# Designing a minibinder for a chondroitin proteoglycan 4 domain-containing protein

The target was a chondroitin proteoglycan 4 domain-containing protein from Rhabditomorpha.

Target sequence: MISALLIIFLLPGILAQPRQQDDEKASECLKKCVGPLAKVERSFSYLFNHYEEICDMLETGAFCARKCEKEDMEKFHQYTTFYRIHCVDYEEDLEPHLPCLRKAAKDADSVCKDKCHNKYKIEKKDEKEKQEKKGCLTLECSTVCYFQEFIEECPEAKDALLKLNVGQIHTIALTIHPISFERMTQECRNVHDTDHMKKRMLEGLDN

Starting binder sequence: DFDDIFSDIIILLFDFSDNNEKMDFEELLDFFDEEFDEELKKEKDSSDDDDFDPFVKDLKGIFSYFDQLVMFMLFFIP

Backbone model:
Amino acid sequence: MISALLIIFLLPGILAQPRQQDDEKASECLKKCVGPLAKVERSFSYLFNHYEEICDMLETGAFCARKCEKEDMEKFHQYTTFYRIHCVDYEEDLEPHLPCLRKAAKDADSVCKDKCHNKYKIEKKDEKEKQEKKGCLTLECSTVCYFQEFIEECPEAKDALLKLNVGQIHTIALTIHPISFERMTQECRNVHDTDHMKKRMLEGLDN
Amino acid sequence: DFDDIFSDIIILLFDFSDNNEKMDFEELLDFFDEEFDEELKKEKDSSDDDDFDPFVKDLKGIFSYFDQLVMFMLFFIP
């Protein structure tokens, strides 16, 4: 259904009704600017092994998006937060550790994707609240798993990765709409709690 | 109901990997635009005019959060 919905319901923006604005141009502008990043493989192995190329794609896309309407420029900014965290906000912290992180990333991807997905696998028989809990538990599990797998191989990257991960959680948490935060499950609130996630990432490391 | 929207999107993102081949990022952009438009249509058909503008603002906030979260989540999904 979801794949069929994506194909069938490729309707741009808020154009369910005709508008005076050129919604087609606005949607095409955003897709054009984000296009190179939209095709990047979604793995830490690819990210770290193609780091300079991906960060150049972000910079080029950002210049492109400045020519779009304000709404599209804002969407570009939002969609590319993950890459901006790695390429801009924490680039200086991350750069010294890239040689080690490149080597560690393939194993981290292999271990963490299977571990967390299997541990909290959503089942169709689960009630909606339980499915939401499992989704957020997967997100927490993955964040913790990747952090610990990377610092096991790259212990000198610990402070940089912790700073990056806490910063990313904080950045996303600042954008939570109050209605969403009030109504989400406790497990979902936990993944936006920087103190909780920092404790979870550091758990067991003194042992 | 915003509770349903938030839950449905979270569940969809994590359940998606089990039911489909890997979704590229561009397909996900189109998916979010379509879901936003469908929720606007539902509310426009069912609410009076006084409640519609605040609803649109709240809905934009929910989808803005997911726009930022989705790339983070996609790196974790098999």

All structures here were computed, and every effect on binding is a prediction drawn from them rather than a measurement.

## Helix 3 and the ends of the chain

The first mutant was D3Y/E26Q/Y65D. In the starting template, Asp3 formed a salt bridge with target Arg183, Glu26 grazed target Lys31 and Ala38, and Tyr65 lay against target Ile172 and Ile176 while hydrogen-bonding to His192. The mutant's predicted grip loosened greatly. No reliable pose emerged, so blame could not be assigned, although a charged aspartate would be a poor partner for two isoleucines.

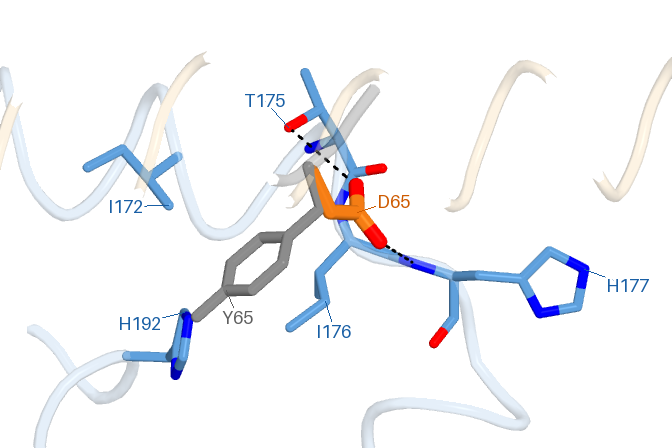
Y65D near target Ile172, Ile176 and His192, with the old side chain gray, the new one orange and target residues blue. These views use one predicted model apiece and draw its polar contacts as dashes; only those that persist from model to model count as bonds in the text.

F75Y/P78W altered Phe75, which sat among target Arg42, Ser43, Phe44, Leu47, Phe82 and Tyr83, and Pro78, which touched target Lys113 and His117. With these edits in place, predicted binding fell sharply. The model could not place the binder with confidence. A hydroxyl in a largely nonpolar pocket, or a bulky terminal indole, may have been hard to accommodate.

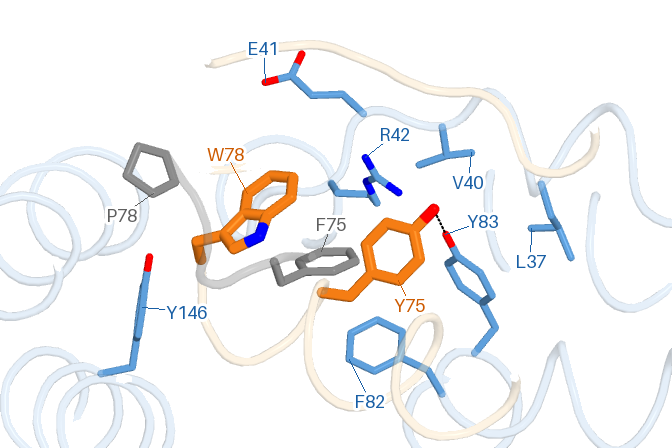
F75Y/P78W near target Arg42, Phe82 and Tyr83.

F76M/P78S replaced the same proline along with Phe76, which contacted target Phe44, Leu139, Ser142 and Tyr146. The models suggested that this binder might well bind more avidly, and it became the template. Met76 kept those neighbors, reached Thr143 and hydrogen-bonded to Ser142 through the backbone, while Ser78 only brushed the target. Flexible methionine probably fitted this pocket better than a rigid ring, though the edits were not separated.

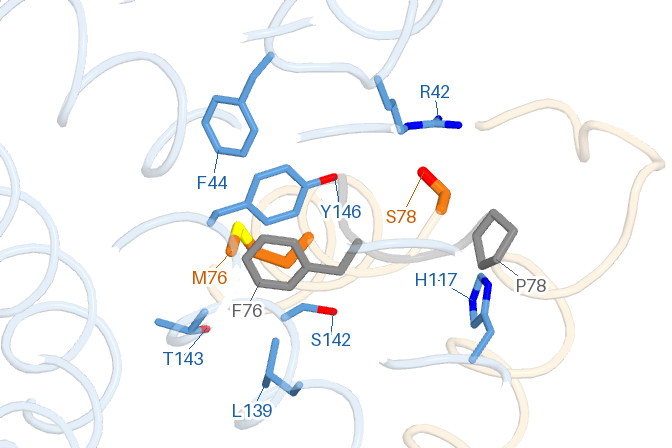
F76M/P78S near target Phe44, Leu139, Ser142, Thr143 and Tyr146.

In F14N/I77L, the original Phe14 covered target Ile122, Gly135 and Thr138, and Ile77 touched target Thr138 and Leu139. The computed affinity was much lower than the template's. Asn14 retained only Ile122, and Leu77 lost Leu139. Glycine leaves room on a helix surface that a ring can fill, and the small, polar asparagine probably left it empty.

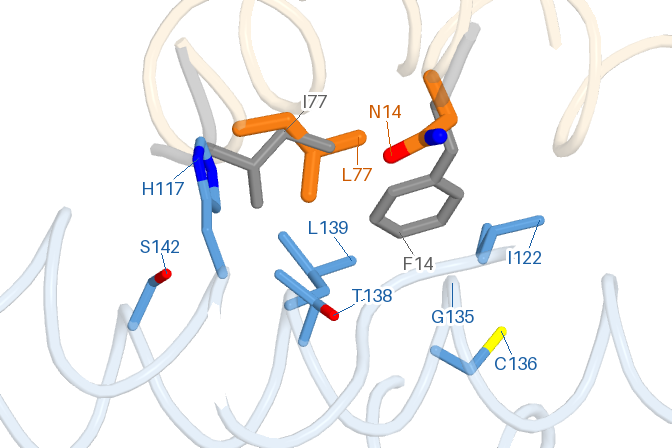
F14N/I77L near target Ile122, Gly135, Thr138 and Leu139.

L74I/F75M changed Leu74, which leaned on target Arg42, and the pocket residue Phe75. The binder was expected to show a large loss in affinity relative to the template. No dependable pose was available to explain it. Methionine lacks a flat face to present to the pocket's aromatic residues, and beta-branched isoleucine is less suited to a helix than leucine, so either could have contributed.

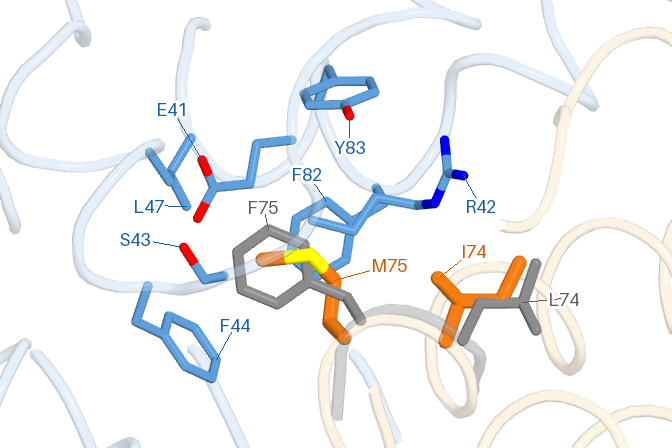
L74I/F75M near target Arg42, Phe44, Phe82 and Tyr83.

## Helices 1 and 2 and their surroundings

D3L/F6L/D58V removed Asp3, the partner of target Arg183; Phe6, which rested on target Glu132, Met184 and Cys188; and Asp58, which hydrogen-bonded to target His177. The modelled grip loosened. Leu3 touched Arg183 without a salt bridge, Leu6 reached only Glu132, and Val58 made no lasting contact. The loss of polar pairing and of the ring's reach could both have mattered.

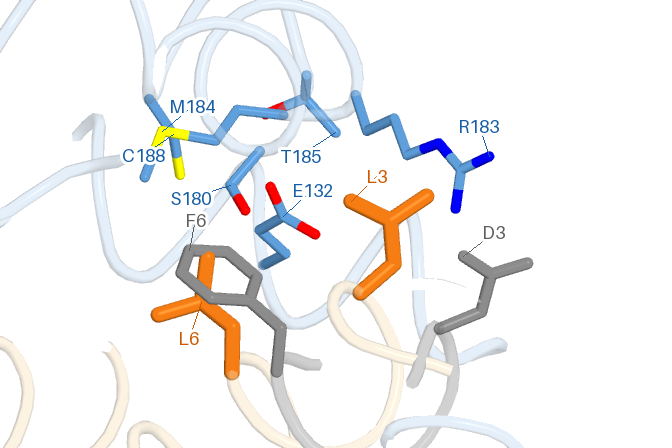
D3L and F6L near target Glu132, Arg183, Met184 and Cys188.

F14K/D30V replaced the ring over target Gly135 and the aspartate that paired with target Lys31. With both edits in place, predicted binding fell steeply. Lys14 hydrogen-bonded to target His117 and kept Ile122 but left Gly135 and Thr138, while Val30 scarcely reached Lys31. As with asparagine, a polar residue at 14 seemed a poor substitute for the ring, although the lost salt bridge offered another explanation.

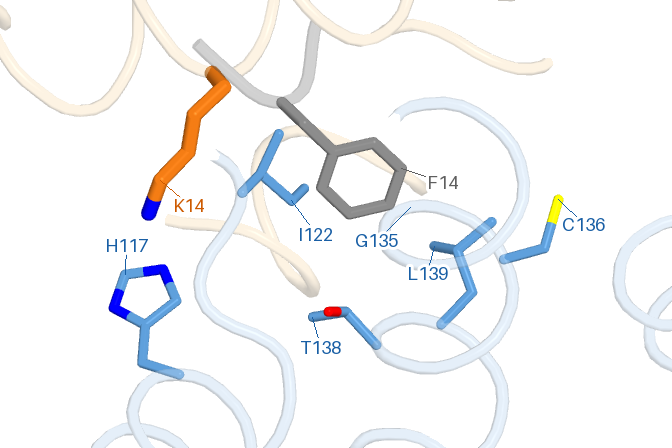
F14K near target His117, Ile122, Gly135 and Thr138.

S7A/L29I changed Ser7, hydrogen-bonded to target Glu132, and Leu29, which touched target Tyr79. This mutant was predicted to bind more avidly and was carried forward as the template. Ala7 nestled against target Lys128 and Glu132, and Ile29 added target Leu30 and Lys31 while keeping Tyr79. Broader nonpolar contact, perhaps helped by alanine's preference for helices, apparently outweighed the lost hydrogen bond.

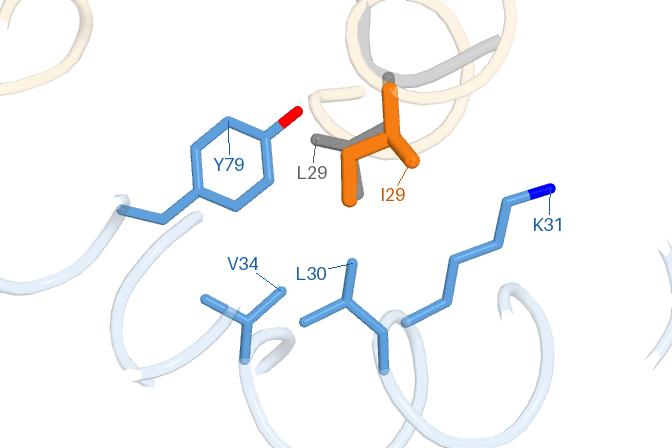
L29I near target Leu30, Lys31, Val34 and Tyr79.

F6L/M23L involved Phe6, now touching target Glu132, Cys136, Met184 and Cys188, and Met23, which had no stable contact. The computed affinity was lower. Leu6 again held only Glu132, and Leu23 merely grazed target Arg42. Since both mutants containing F6L fared worse, leucine was probably too small to span this patch.

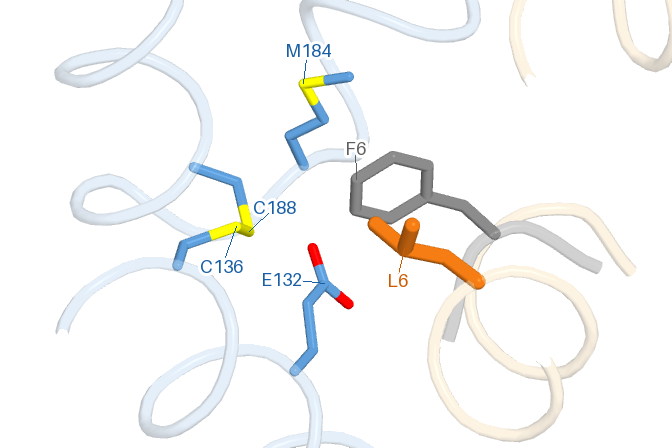
F6L near target Glu132, Cys136, Met184 and Cys188.

F6V/I29F altered Phe6 again, together with Ile29, which lay against target Leu30, Lys31 and Tyr79. The prediction was a large loss in affinity relative to the template. Val6 touched only Glu132, and Phe29 exchanged Lys31 for Val34. The result fitted a need for bulk at position 6, though the larger residue at 29 may have added to the cost.

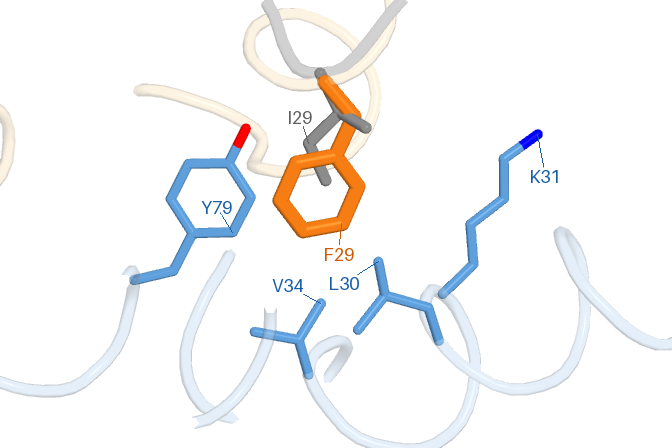
I29F near target Leu30, Lys31, Val34 and Tyr79.

## The contacts around target Phe82

F25L/M71Q/F72Y changed Phe25, beside target Val34, Ala38 and Tyr79; Met71, beside target Ala38, Tyr79 and Tyr83; and Phe72, among target Phe82, Leu139, Gln168 and Ile172. The predicted grip tightened, and this mutant became the template. Leu25 and Tyr72 kept their predecessors' neighbors, and Tyr72 added a hydrogen bond to target Thr143. Gln71 lay against target Phe82 and Tyr83 and hydrogen-bonded to Arg42 and Tyr83. Polar groups probably helped here because they found partners while nonpolar contact was largely preserved, but no single edit could be credited.

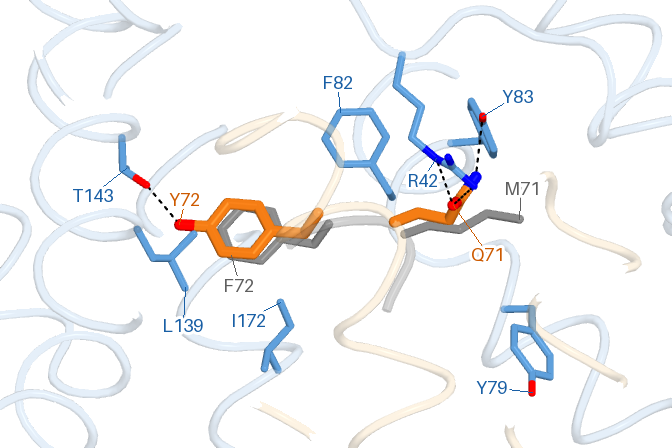
M71Q and F72Y near target Arg42, Phe82, Tyr83 and Thr143.

F75V/I77V shrank Phe75, then touching target Arg42, Ser43, Phe82 and Tyr83, and Ile77, which contacted target Thr138. With the two valines in place, modelled binding fell markedly. Val75 reached target Phe44 but lost Tyr83, and Val77 only skimmed Thr138. The smaller side chains probably filled their sites less completely.

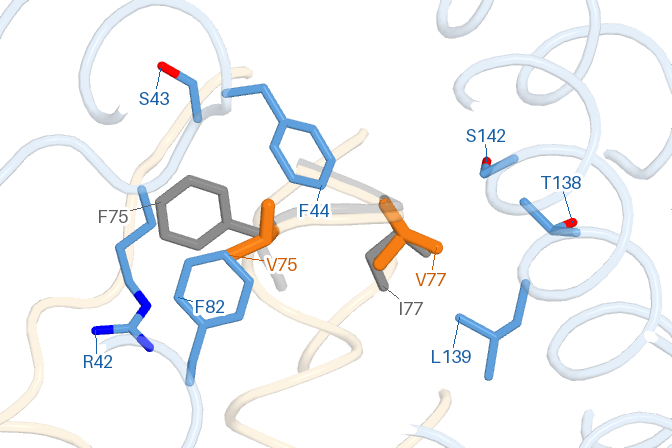
F75V/I77V near target Arg42, Phe44, Phe82 and Thr138.

## Position 10 on helix 1

I10F/K22N changed two binder residues that had no persistent target contact. The models indicated that this mutant might well bind about as before, and the template was retained. Phe10 met target Glu132, Cys136 and Cys188, and Asn22 hydrogen-bonded to target Arg42. However, binder Phe6 lost Glu132 and Cys188, suggesting that one ring had simply displaced the other.

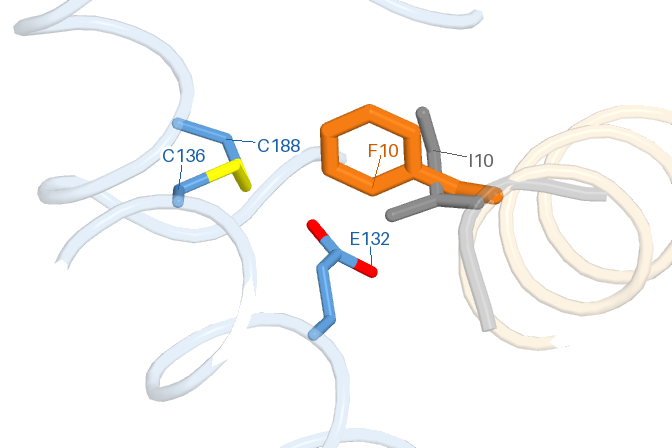
I10F near target Glu132, Cys136 and Cys188.

I10F/K42E paired the same edit with a charge reversal at binder Lys42, which also lacked a stable target contact. The predicted affinity was far lower. Phe10 now lay against target Ile122, Gly135 and Cys136, binder Phe14 lost Gly135, and binder Asp4 and Ile11 lost target Lys128. Helix 1 appeared to have shifted. Glu42 stayed clear of the target, so the contacts did not explain why this pairing differed from the previous one.

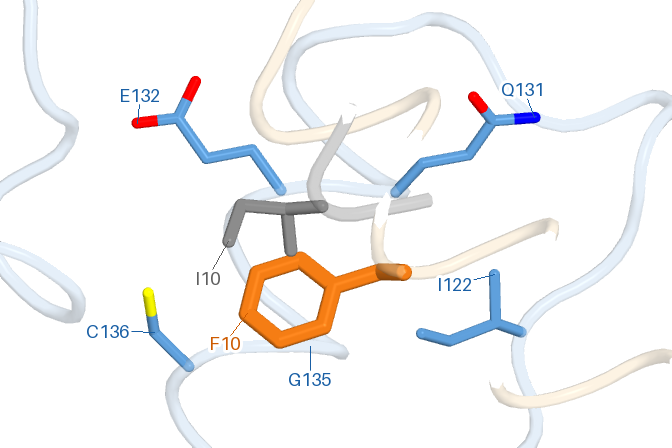
I10F near target Ile122, Gly135 and Cys136, with the old binder laid onto the new pose.

D3N/I10F combined the edit at Ile10 with neutralization of Asp3, the salt-bridge partner of target Arg183. The binder was expected to lose much affinity relative to the template. Asn3 hydrogen-bonded to target Glu132 and the backbone of Arg183, Phe10 again settled by target Gly135, and Asp4 and Ile11 again lost Lys128. The missing charge, the altered seating of helix 1, or both may have been responsible.

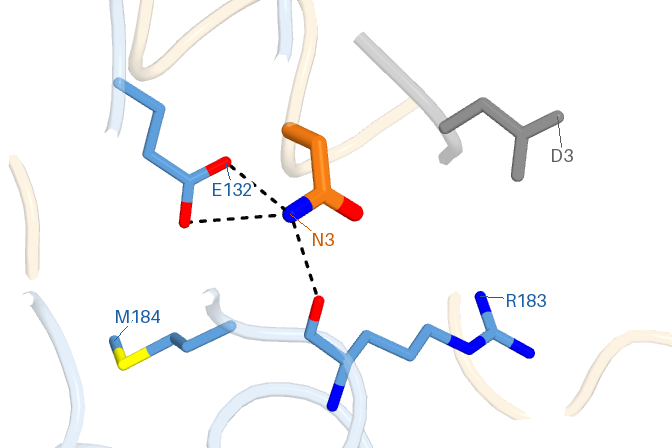
D3N near target Glu132, Arg183 and Met184, with the old binder laid onto the new pose.

## The assembled interface

The best design carried S7A/F25L/L29I/M71Q/F72Y/F76M/P78S. It was predicted to bind far better than the starting binder, with a confidently modelled interface.

Final binder sequence: DFDDIFADIIILLFDFSDNNEKMDLEELIDFFDEEFDEELKKEKDSSDDDDFDPFVKDLKGIFSYFDQLVQYMLFMIS

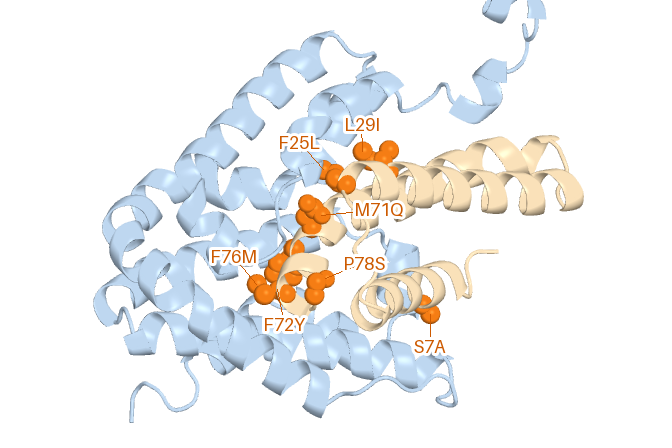
The whole final complex, with the target pale blue, the binder pale orange and side chains that differ from the start as orange spheres.

## What the target wants from a binder

Because edits always came in groups, these preferences are inferences. On helix 3, the predictions favor phenylalanine at 75 beside target Phe82 and Tyr83, flexible methionine at 76 near target Leu139 and Tyr146, isoleucine at 77 and a small serine at 78. They also favor side chains that combine close contact with hydrogen bonding: Tyr65 toward target His192, Gln71 toward target Arg42 and Tyr83, and Tyr72 toward target Thr143.

On helix 1, they favor rings at 6, over target Met184 and Cys188, and at 14, over target Gly135, with a small alanine at 7. On helix 2, aliphatic Leu25 and Ile29 suit the surface around target Val34 and Tyr79. Aspartates at 3, 4, 8, 30 and 33 pair with the target's arginine and lysines, and Asp58 hydrogen-bonds to its His177.

The predictions argue against shrinking position 6, making 14 polar, replacing Phe75, or removing the partnered aspartates that were tested. An extra ring at 10 brought no predicted gain, probably because it competed for surface that the binder already covered.